An arginine on a loop of the tRNA-binding protein YgjH is the most distinctive residue of this site: the starting minibinder, 91 residues long, meets it with hydrogen bonds that rely largely on backbone atoms. Every structure and outcome here is a model's prediction, not an experimental result.

Target: METVAYADFARLEMRVGKIVEVKRHENADKLYIVQVDVGQKTLQTVTSLVPYYSEEELMGKTVVVLCNLQKAKMRGETSECMLLCAETDDGSESVLLTPERMMPAGVRVV

Starting binder: GREREREREERRERLERILEEIRELIERYLRRNGGGSINAFHFYFQPYRRIRSAVDEDNDEAFDSAVEDFLDITDEDFPELRELLRGVLEQ

Modelled complex:
Amino acid sequence: METVAYADFARLEMRVGKIVEVKRHENADKLYIVQVDVGQKTLQTVTSLVPYYSEEELMGKTVVVLCNLQKAKMRGETSECMLLCAETDDGSESVLLTPERMMPAGVRVV
Amino acid sequence: GREREREREERRERLERILEEIRELIERYLRRNGGGSINAFHFYFQPYRRIRSAVDEDNDEAFDSAVEDFLDITDEDFPELRELLRGVLEQ
Repeated sequence: METVAYADFARLEMRVGKIVEVKRHENADKLYIVQVDVGQKTLQTVTSLVPYYSEEELMGKTVVVLCNLQKAKMRGETSECMLLCAETDDGSESVLLTPERMMPAGVRVV
Repeated sequence: GREREREREERRERLERILEEIRELIERYLRRNGGGSINAFHFYFQPYRRIRSAVDEDNDEAFDSAVEDFLDITDEDFPELRELLRGVLEQ
């Protein structure tokens, strides 16, 4: 098992986020474009959660966000962050991580 | 029998080569498009892992489904990968 130095982990900015907008991608059936409030700002992510969640289930959901990713274009849309999921190897289930108890957007995950 | 076992092994070897080609294409695309980003890397390797799992389980239905889903999310500016994925579905 490869180990990681604390200094490498400490460079990741993970926060509790709240989904404030969900749209289907116009040209990719399996993608959502999601706006996530992470406290002091809102970040956009492109994520393949259509097979697993409805828009109604996602709206307002509290999630765990990796916030300090370099921007990337995904299917023509900018993605700035990543929503953390637990996912089976075969992809039959992908489940968003969330705090077990209520936590406001912006709280640091450590 | 032995002939079925040999045919299964040959199919598995072919699928392994396809998976390696997919991995190489993704890595090349990410380098061209500023994509050392974990965000972009994760985006394309998630569907790769699904195909990998279907091959490991010898599950043709899961394989076809995973390839179709991968094709759906593959950028139009990534024609090499799109062409490879379409060719796989035609087999």

That arginine, the target's Arg75, faces the end of binder helix 3 and the following loop. Binder helix 2 runs from a hydrophobic target patch (Leu31, Leu69, Met74, Met82) to an acidic stretch (Glu87, Asp89, Asp90). Each swap is made in the best binder so far, the baseline, which changes only when a variant beats it.

## Trial 1: N39L

Binder Asn39, early in helix 2, lies against target Leu69 and Met74 and hydrogen-bonds to Ser79 and the Cys81 backbone. Computed against the baseline, N39L is positive for binding and is carried forward. Leucine gives up the hydrogen bonds but contacts target Leu69, Met74 and the run from Ser79 to Met82. This greasy surface probably rewards nonpolar packing more than polar bonds.

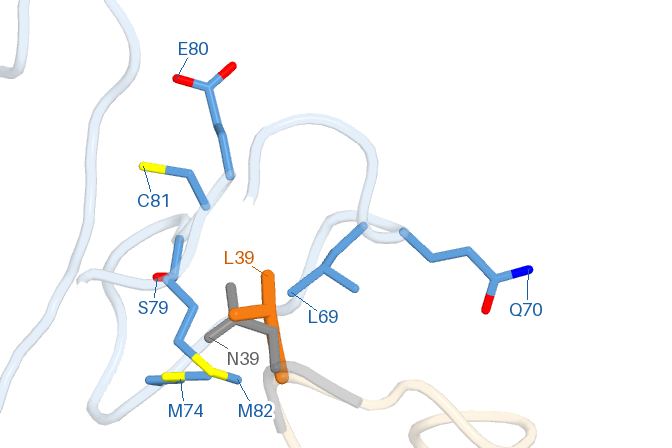
N39L beside target Leu69, Met74 and Ser79 to Met82, with the old side chain gray, the new one orange and target residues blue. The close-ups each come from a single predicted structure, whose polar contacts are dashed; only those that persist from model to model count as bonds in the text.

## Trial 2: D75A

Binder Asp75, in the loop after helix 3, hydrogen-bonds to the backbone of target Arg75. I'd call D75A a predicted loser for binding. Alanine only grazes the arginine, and its methyl group cannot hydrogen-bond, which likely explains the cost.

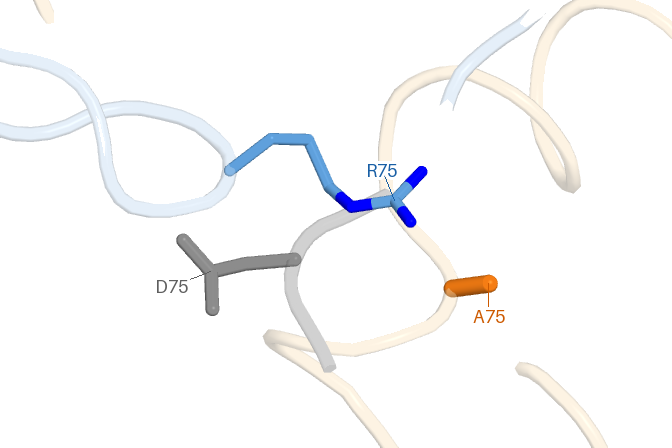
D75A near target Arg75, with the old binder superposed on the new pose.

## Trial 3: I73Q+D75E

Binder Ile73, on helix 3, rests on target Leu31, while binder Asp75 holds the target's Arg75 backbone. The modelled effect on binding is negative. Glutamine still meets Leu31 and adds a backbone hydrogen bond to Arg75, while glutamate trades the aspartate's bond for a salt bridge. These contacts apparently don't repay what is lost, though either swap could be responsible.

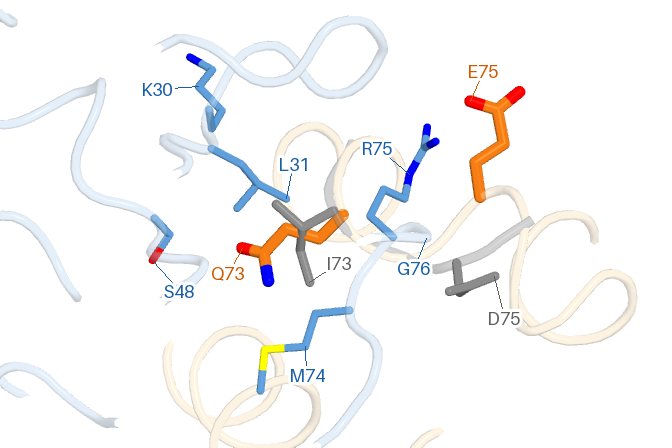
I73Q+D75E with target Leu31 and Arg75.

## Trial 4: S53A

Binder Ser53, on helix 2, sits against target Asp89 and Asp90. With S53A, the binder is predicted to bind about as before, so serine stays. Alanine keeps the Asp90 contact, suggesting that the hydroxyl adds little.

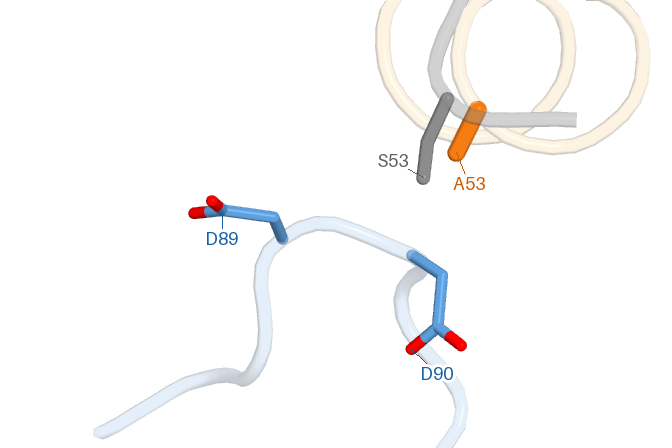
S53A beside target Asp89 and Asp90.

## Trial 5: L39F+I73Q

Binder Leu39 nestles among target Leu69, Met74 and Met82, and binder Ile73 covers target Leu31. The computed interaction loses a great deal of strength against the baseline. The variant cannot be placed reliably, so its contacts are unknown. I73Q appeared in a milder loss earlier, which makes me suspect phenylalanine's bulk, but that swap is not isolated.

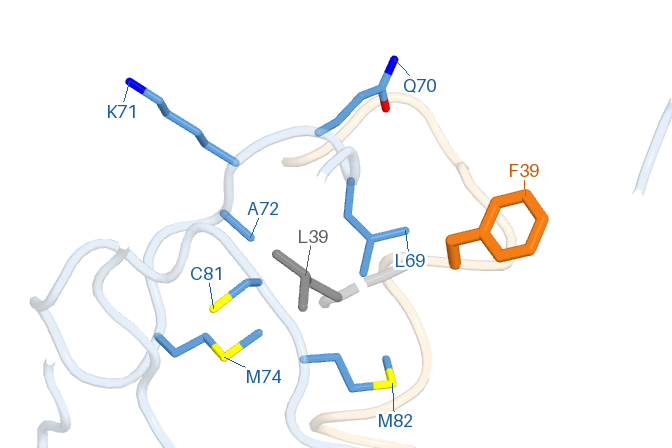
L39F superposed on the baseline's pose, with target Leu69, Met74 and Met82.

## Trial 6: Q46E

Binder Gln46, midway along helix 2, touches and hydrogen-bonds to target Glu87. Computed against the baseline, Q46E is roughly flat for binding and is not kept. The hydrogen bond gives way to neighboring negative charges, so the contacts don't explain this tolerance.

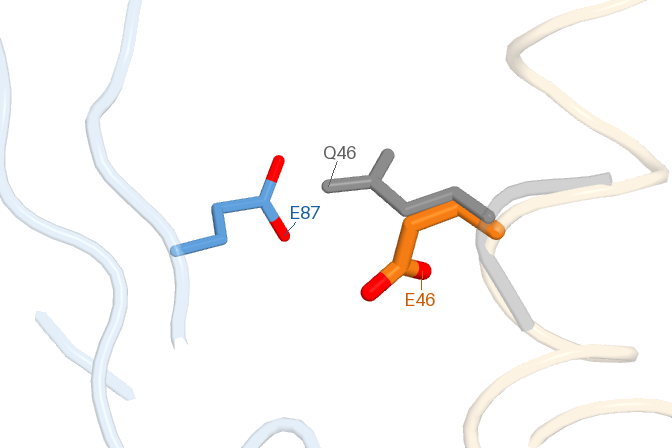
Q46E opposite target Glu87.

## Trial 7: G36S+L39N

Binder Gly36, in the loop before helix 2, brushes target Gln70, and binder Leu39 occupies the hydrophobic patch. I'd call this pair a loser for predicted binding. Serine also just brushes Gln70, whose backbone loses a hydrogen bond from binder Ser37. Asparagine bonds to the target's Ser79 backbone but packs less widely. Undoing the first trial probably accounts for the loss.

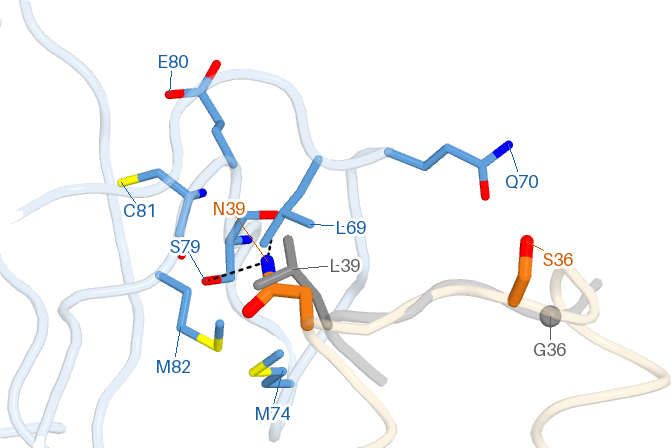
G36S+L39N with target Leu69, Gln70, Met74 and Ser79.

## Trial 8: R50E

Binder Arg50, on helix 2, leans on target Gly91. The predicted effect of R50E on binding is negative. Glutamate still reaches Gly91, but brings negative charge to an acidic loop. Repulsion is the likely reason, although contacts also shift elsewhere.

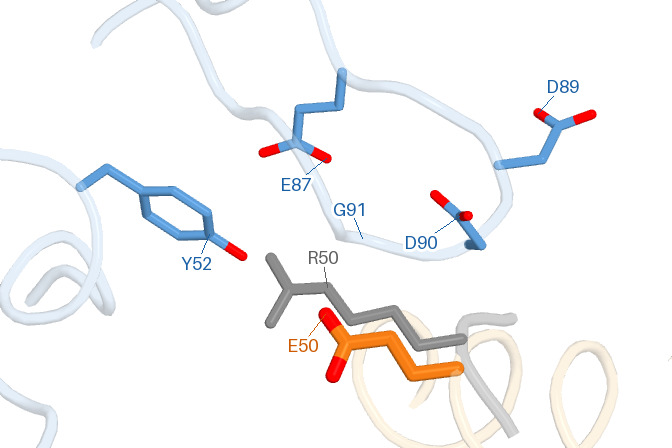
R50E among target Glu87, Asp89, Asp90 and Gly91.

## Trial 9: S53E+I73F

Binder Ser53 adjoins target Asp89 and Asp90, and binder Ile73 meets target Leu31. With both swapped, the binder is expected to bind far less readily. No trustworthy pose emerges. Glutamate may be repelled by the aspartates, phenylalanine may be too large, or both.

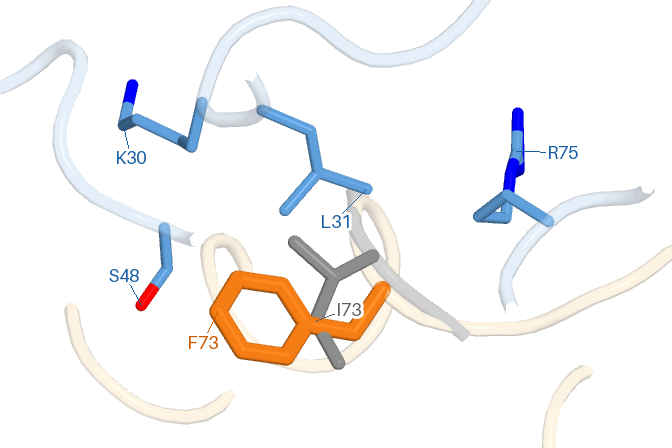
I73F with target Lys30, Leu31, Ser48 and Arg75.

## Trial 10: G36A+L39R

Binder Gly36 lies at the fringe by target Gln70, while binder Leu39 sits on the hydrophobic patch. The modelled interaction is much weaker than the baseline's, and its geometry is uncertain. Pushing a charge against nonpolar side chains is a plausible cause, though losing the flexible glycine could contribute.

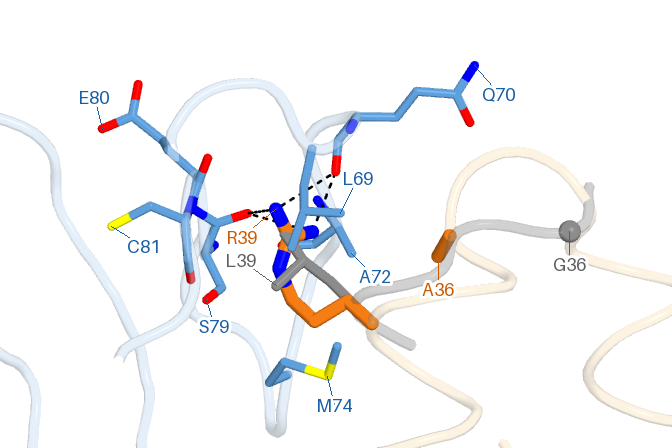
G36A+L39R with target Leu69, Gln70 and Met74.

## Trial 11: R50H

Binder Arg50 contacts target Gly91 without pairing with the nearby acids. Computed against the baseline, R50H is positive for binding and is kept. Histidine lies against target Asp90 and Gly91 and hydrogen-bonds to Glu87. Taken with R50E, this suggests that the position dislikes an acid but gains more from a well-placed donor than from positive charge alone.

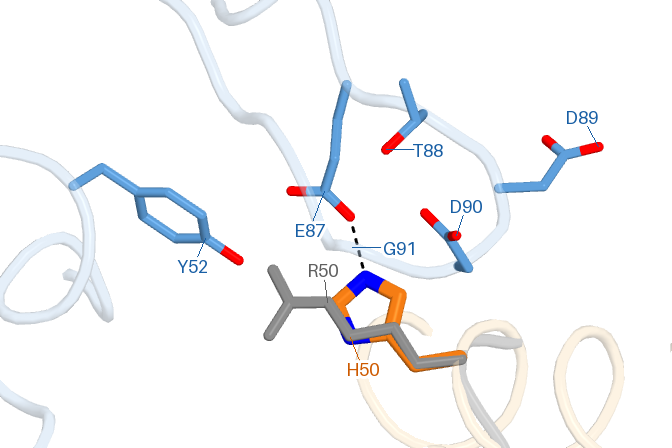
R50H with target Glu87, Asp90 and Gly91.

## Trial 12: I38P

Binder Ile38, at the start of helix 2, touches target Leu69. I'd call I38P neutral for predicted binding, and isoleucine stays. Proline keeps that contact, and binder Ser37 settles against target Gln70. A helix's first turn often accepts proline, which may explain the tolerance.

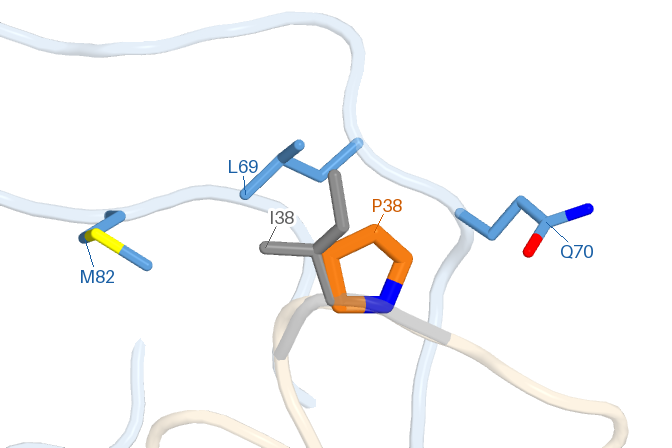
I38P beside target Leu69, Gln70 and Met82.

## Trial 13: S37G+R49M

Binder Ser37 bonds to the backbone of target Gln70. Binder Arg49, on helix 2, forms salt bridges with target Glu87 and Asp89 and bonds to the Thr88 backbone. The computed effect of the pair on binding is negative. Glycine hardly reaches Gln70, and methionine only skims Asp89. I suspect the lost salt bridges, but both swaps remove polar contacts.

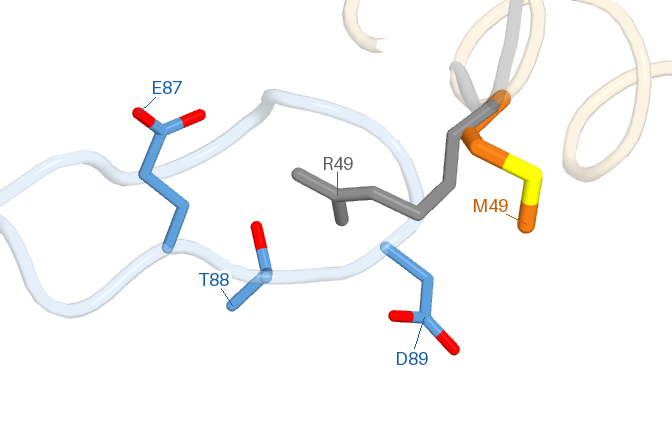
R49M with target Glu87, Thr88 and Asp89.

## Trial 14: Q46R+S65R

Binder Gln46 hydrogen-bonds to target Glu87, while binder Ser65, on helix 3, has no lasting target contact. With both swaps, the binder is predicted to bind more readily, and it becomes the baseline. Arg46 forms a salt bridge with Glu87, Arg65 finds no steady partner, and binder Asp72 gains packing against target Lys30. The bridge is an attractive explanation, but either arginine could help by adding positive charge near an acidic site.

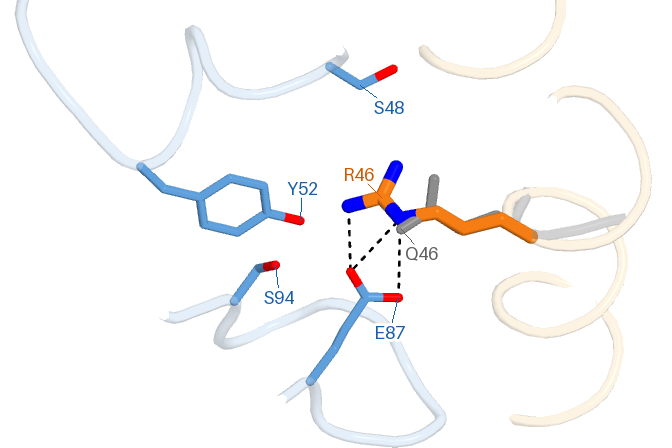
Q46R with target Ser48, Tyr52, Glu87 and Ser94.

## Trial 15: R46H+D69Y

Binder Arg46 pairs with target Glu87, and binder Asp69, on helix 3, with target Lys30. The variant's predicted interaction loses strength against the baseline. Histidine hydrogen-bonds to Glu87, and tyrosine lies along Lys30 and bonds to target Ser48. The old salt bridges vanish, as does that from binder Arg49 to target Asp89. Hydrogen bonds seem a poor exchange here, though neither swap can be singled out.

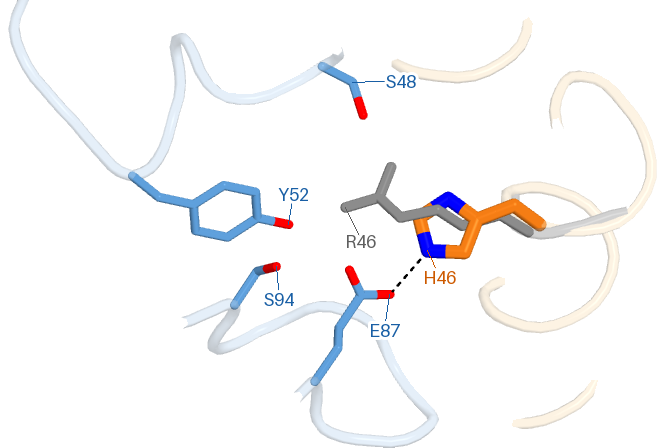
R46H with target Ser48, Tyr52, Glu87 and Ser94.

## Trial 16: L39G

Binder Leu39 spans target Leu69, Met74 and Ser79 to Met82. Computed against the baseline, L39G is negative for binding. Glycine makes only glancing contact with Leu69 and Met74, presumably leaving the patch unfilled and perhaps loosening the helix.

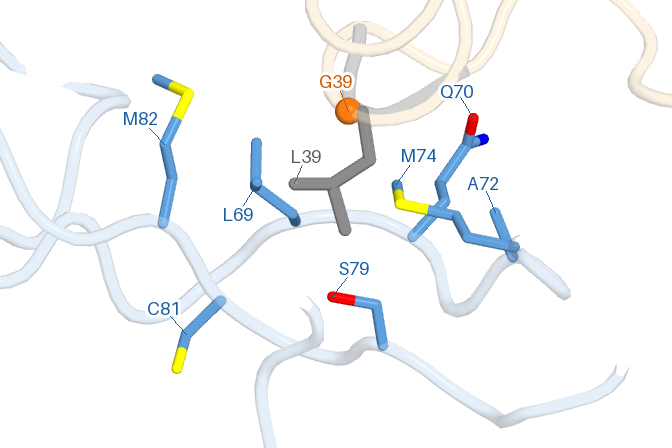
L39G with target Leu69, Met74 and Met82.

## Trial 17: I51M

Binder Ile51, on helix 2, makes no persistent target contact. I'd call I51M neutral for modelled binding, and it is not kept. Methionine also stays off the target, which probably explains the result, although binder Leu39 loses touch with target Met74.

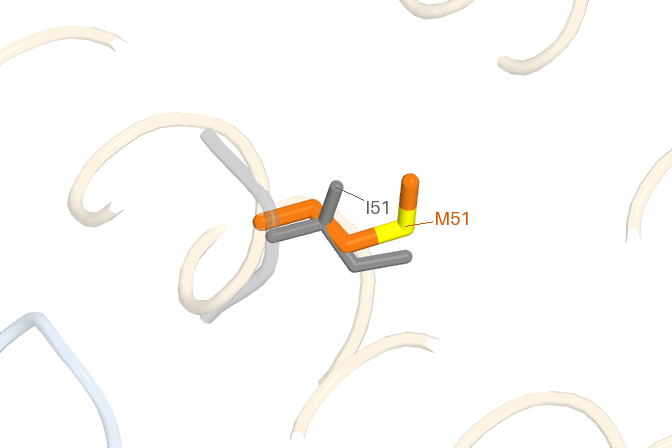
I51M, with no target residue near enough to draw.

## Trial 18: F43Y+D75L

Binder Phe43, on helix 2, lies across target Leu31 and Met74, and binder Asp75 bonds to the target's Arg75 backbone. The predicted effect on binding is negative. Tyrosine keeps only Met74, leucine has no stable contact, and binder Thr74 loses its bond to Arg75. New contacts elsewhere evidently don't compensate. The result echoes D75A, so the tyrosine's share is unclear.

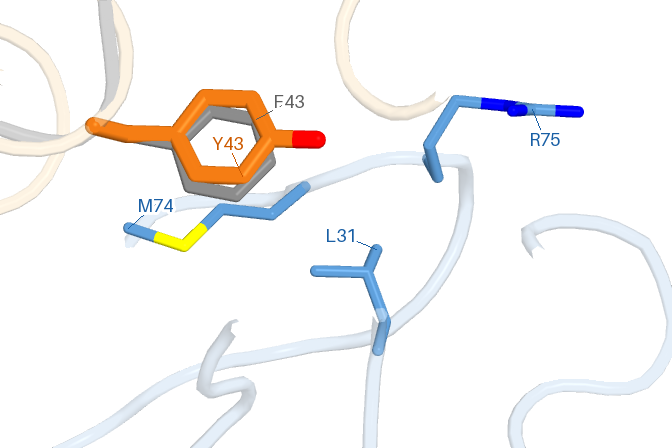
F43Y with target Leu31, Met74 and Arg75.

## Trial 19: T74E

Binder Thr74, just after helix 3, hydrogen-bonds through its backbone to target Arg75. The modelled interaction of T74E is weaker than the baseline's. Glutamate scarcely meets the arginine, which also loses its hydrogen bond with binder Asp75 and salt bridge with binder Glu76. Threonine probably helps shape the loop, and a complementary charge does not replace that.

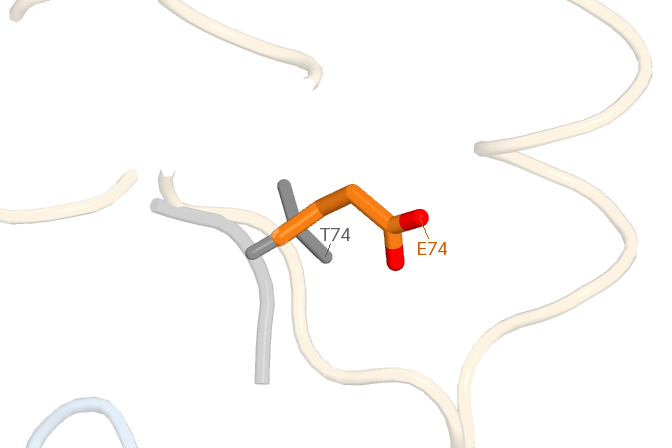
T74E, with no target residue near enough to draw.

## What the target wants

The best design comes from trial 14 and carries N39L+Q46R+R50H+S65R. It is predicted to bind far better than the start, with a confidently modelled interface.

Final binder: GREREREREERRERLERILEEIRELIERYLRRNGGGSILAFHFYFRPYRHIRSAVDEDNDEAFDRAVEDFLDITDEDFPELRELLRGVLEQ

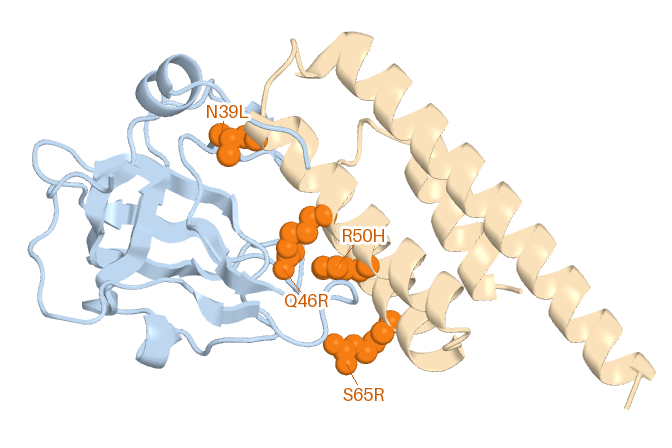
The final complex, with the target pale blue, the binder pale orange and side chains that differ from the start as orange spheres.

On the hydrophobic patch, the predictions favor a medium-sized nonpolar side chain, leucine, at binder position 39, supported by binder Ile38, His42, Phe43 and Ile73. Asparagine and glycine at 39 do worse. Phenylalanine or arginine there, and glutamine or phenylalanine at 73, look best avoided, though they appear only in paired swaps.

Facing the acidic stretch, they favor arginines at binder positions 46 and 49 and histidine at 50, all converging on target Glu87. Only the histidine is tested alone. An acid is disfavored at 50, though tolerated at 46.

Around target Lys30 and Arg75, they favor keeping the binder's Asp69 salt bridge, again on paired evidence, and leaving binder Thr74 and Asp75 intact. The target's arginine appears to want a loop shaped for its hydrogen bonds more than it wants extra negative charge.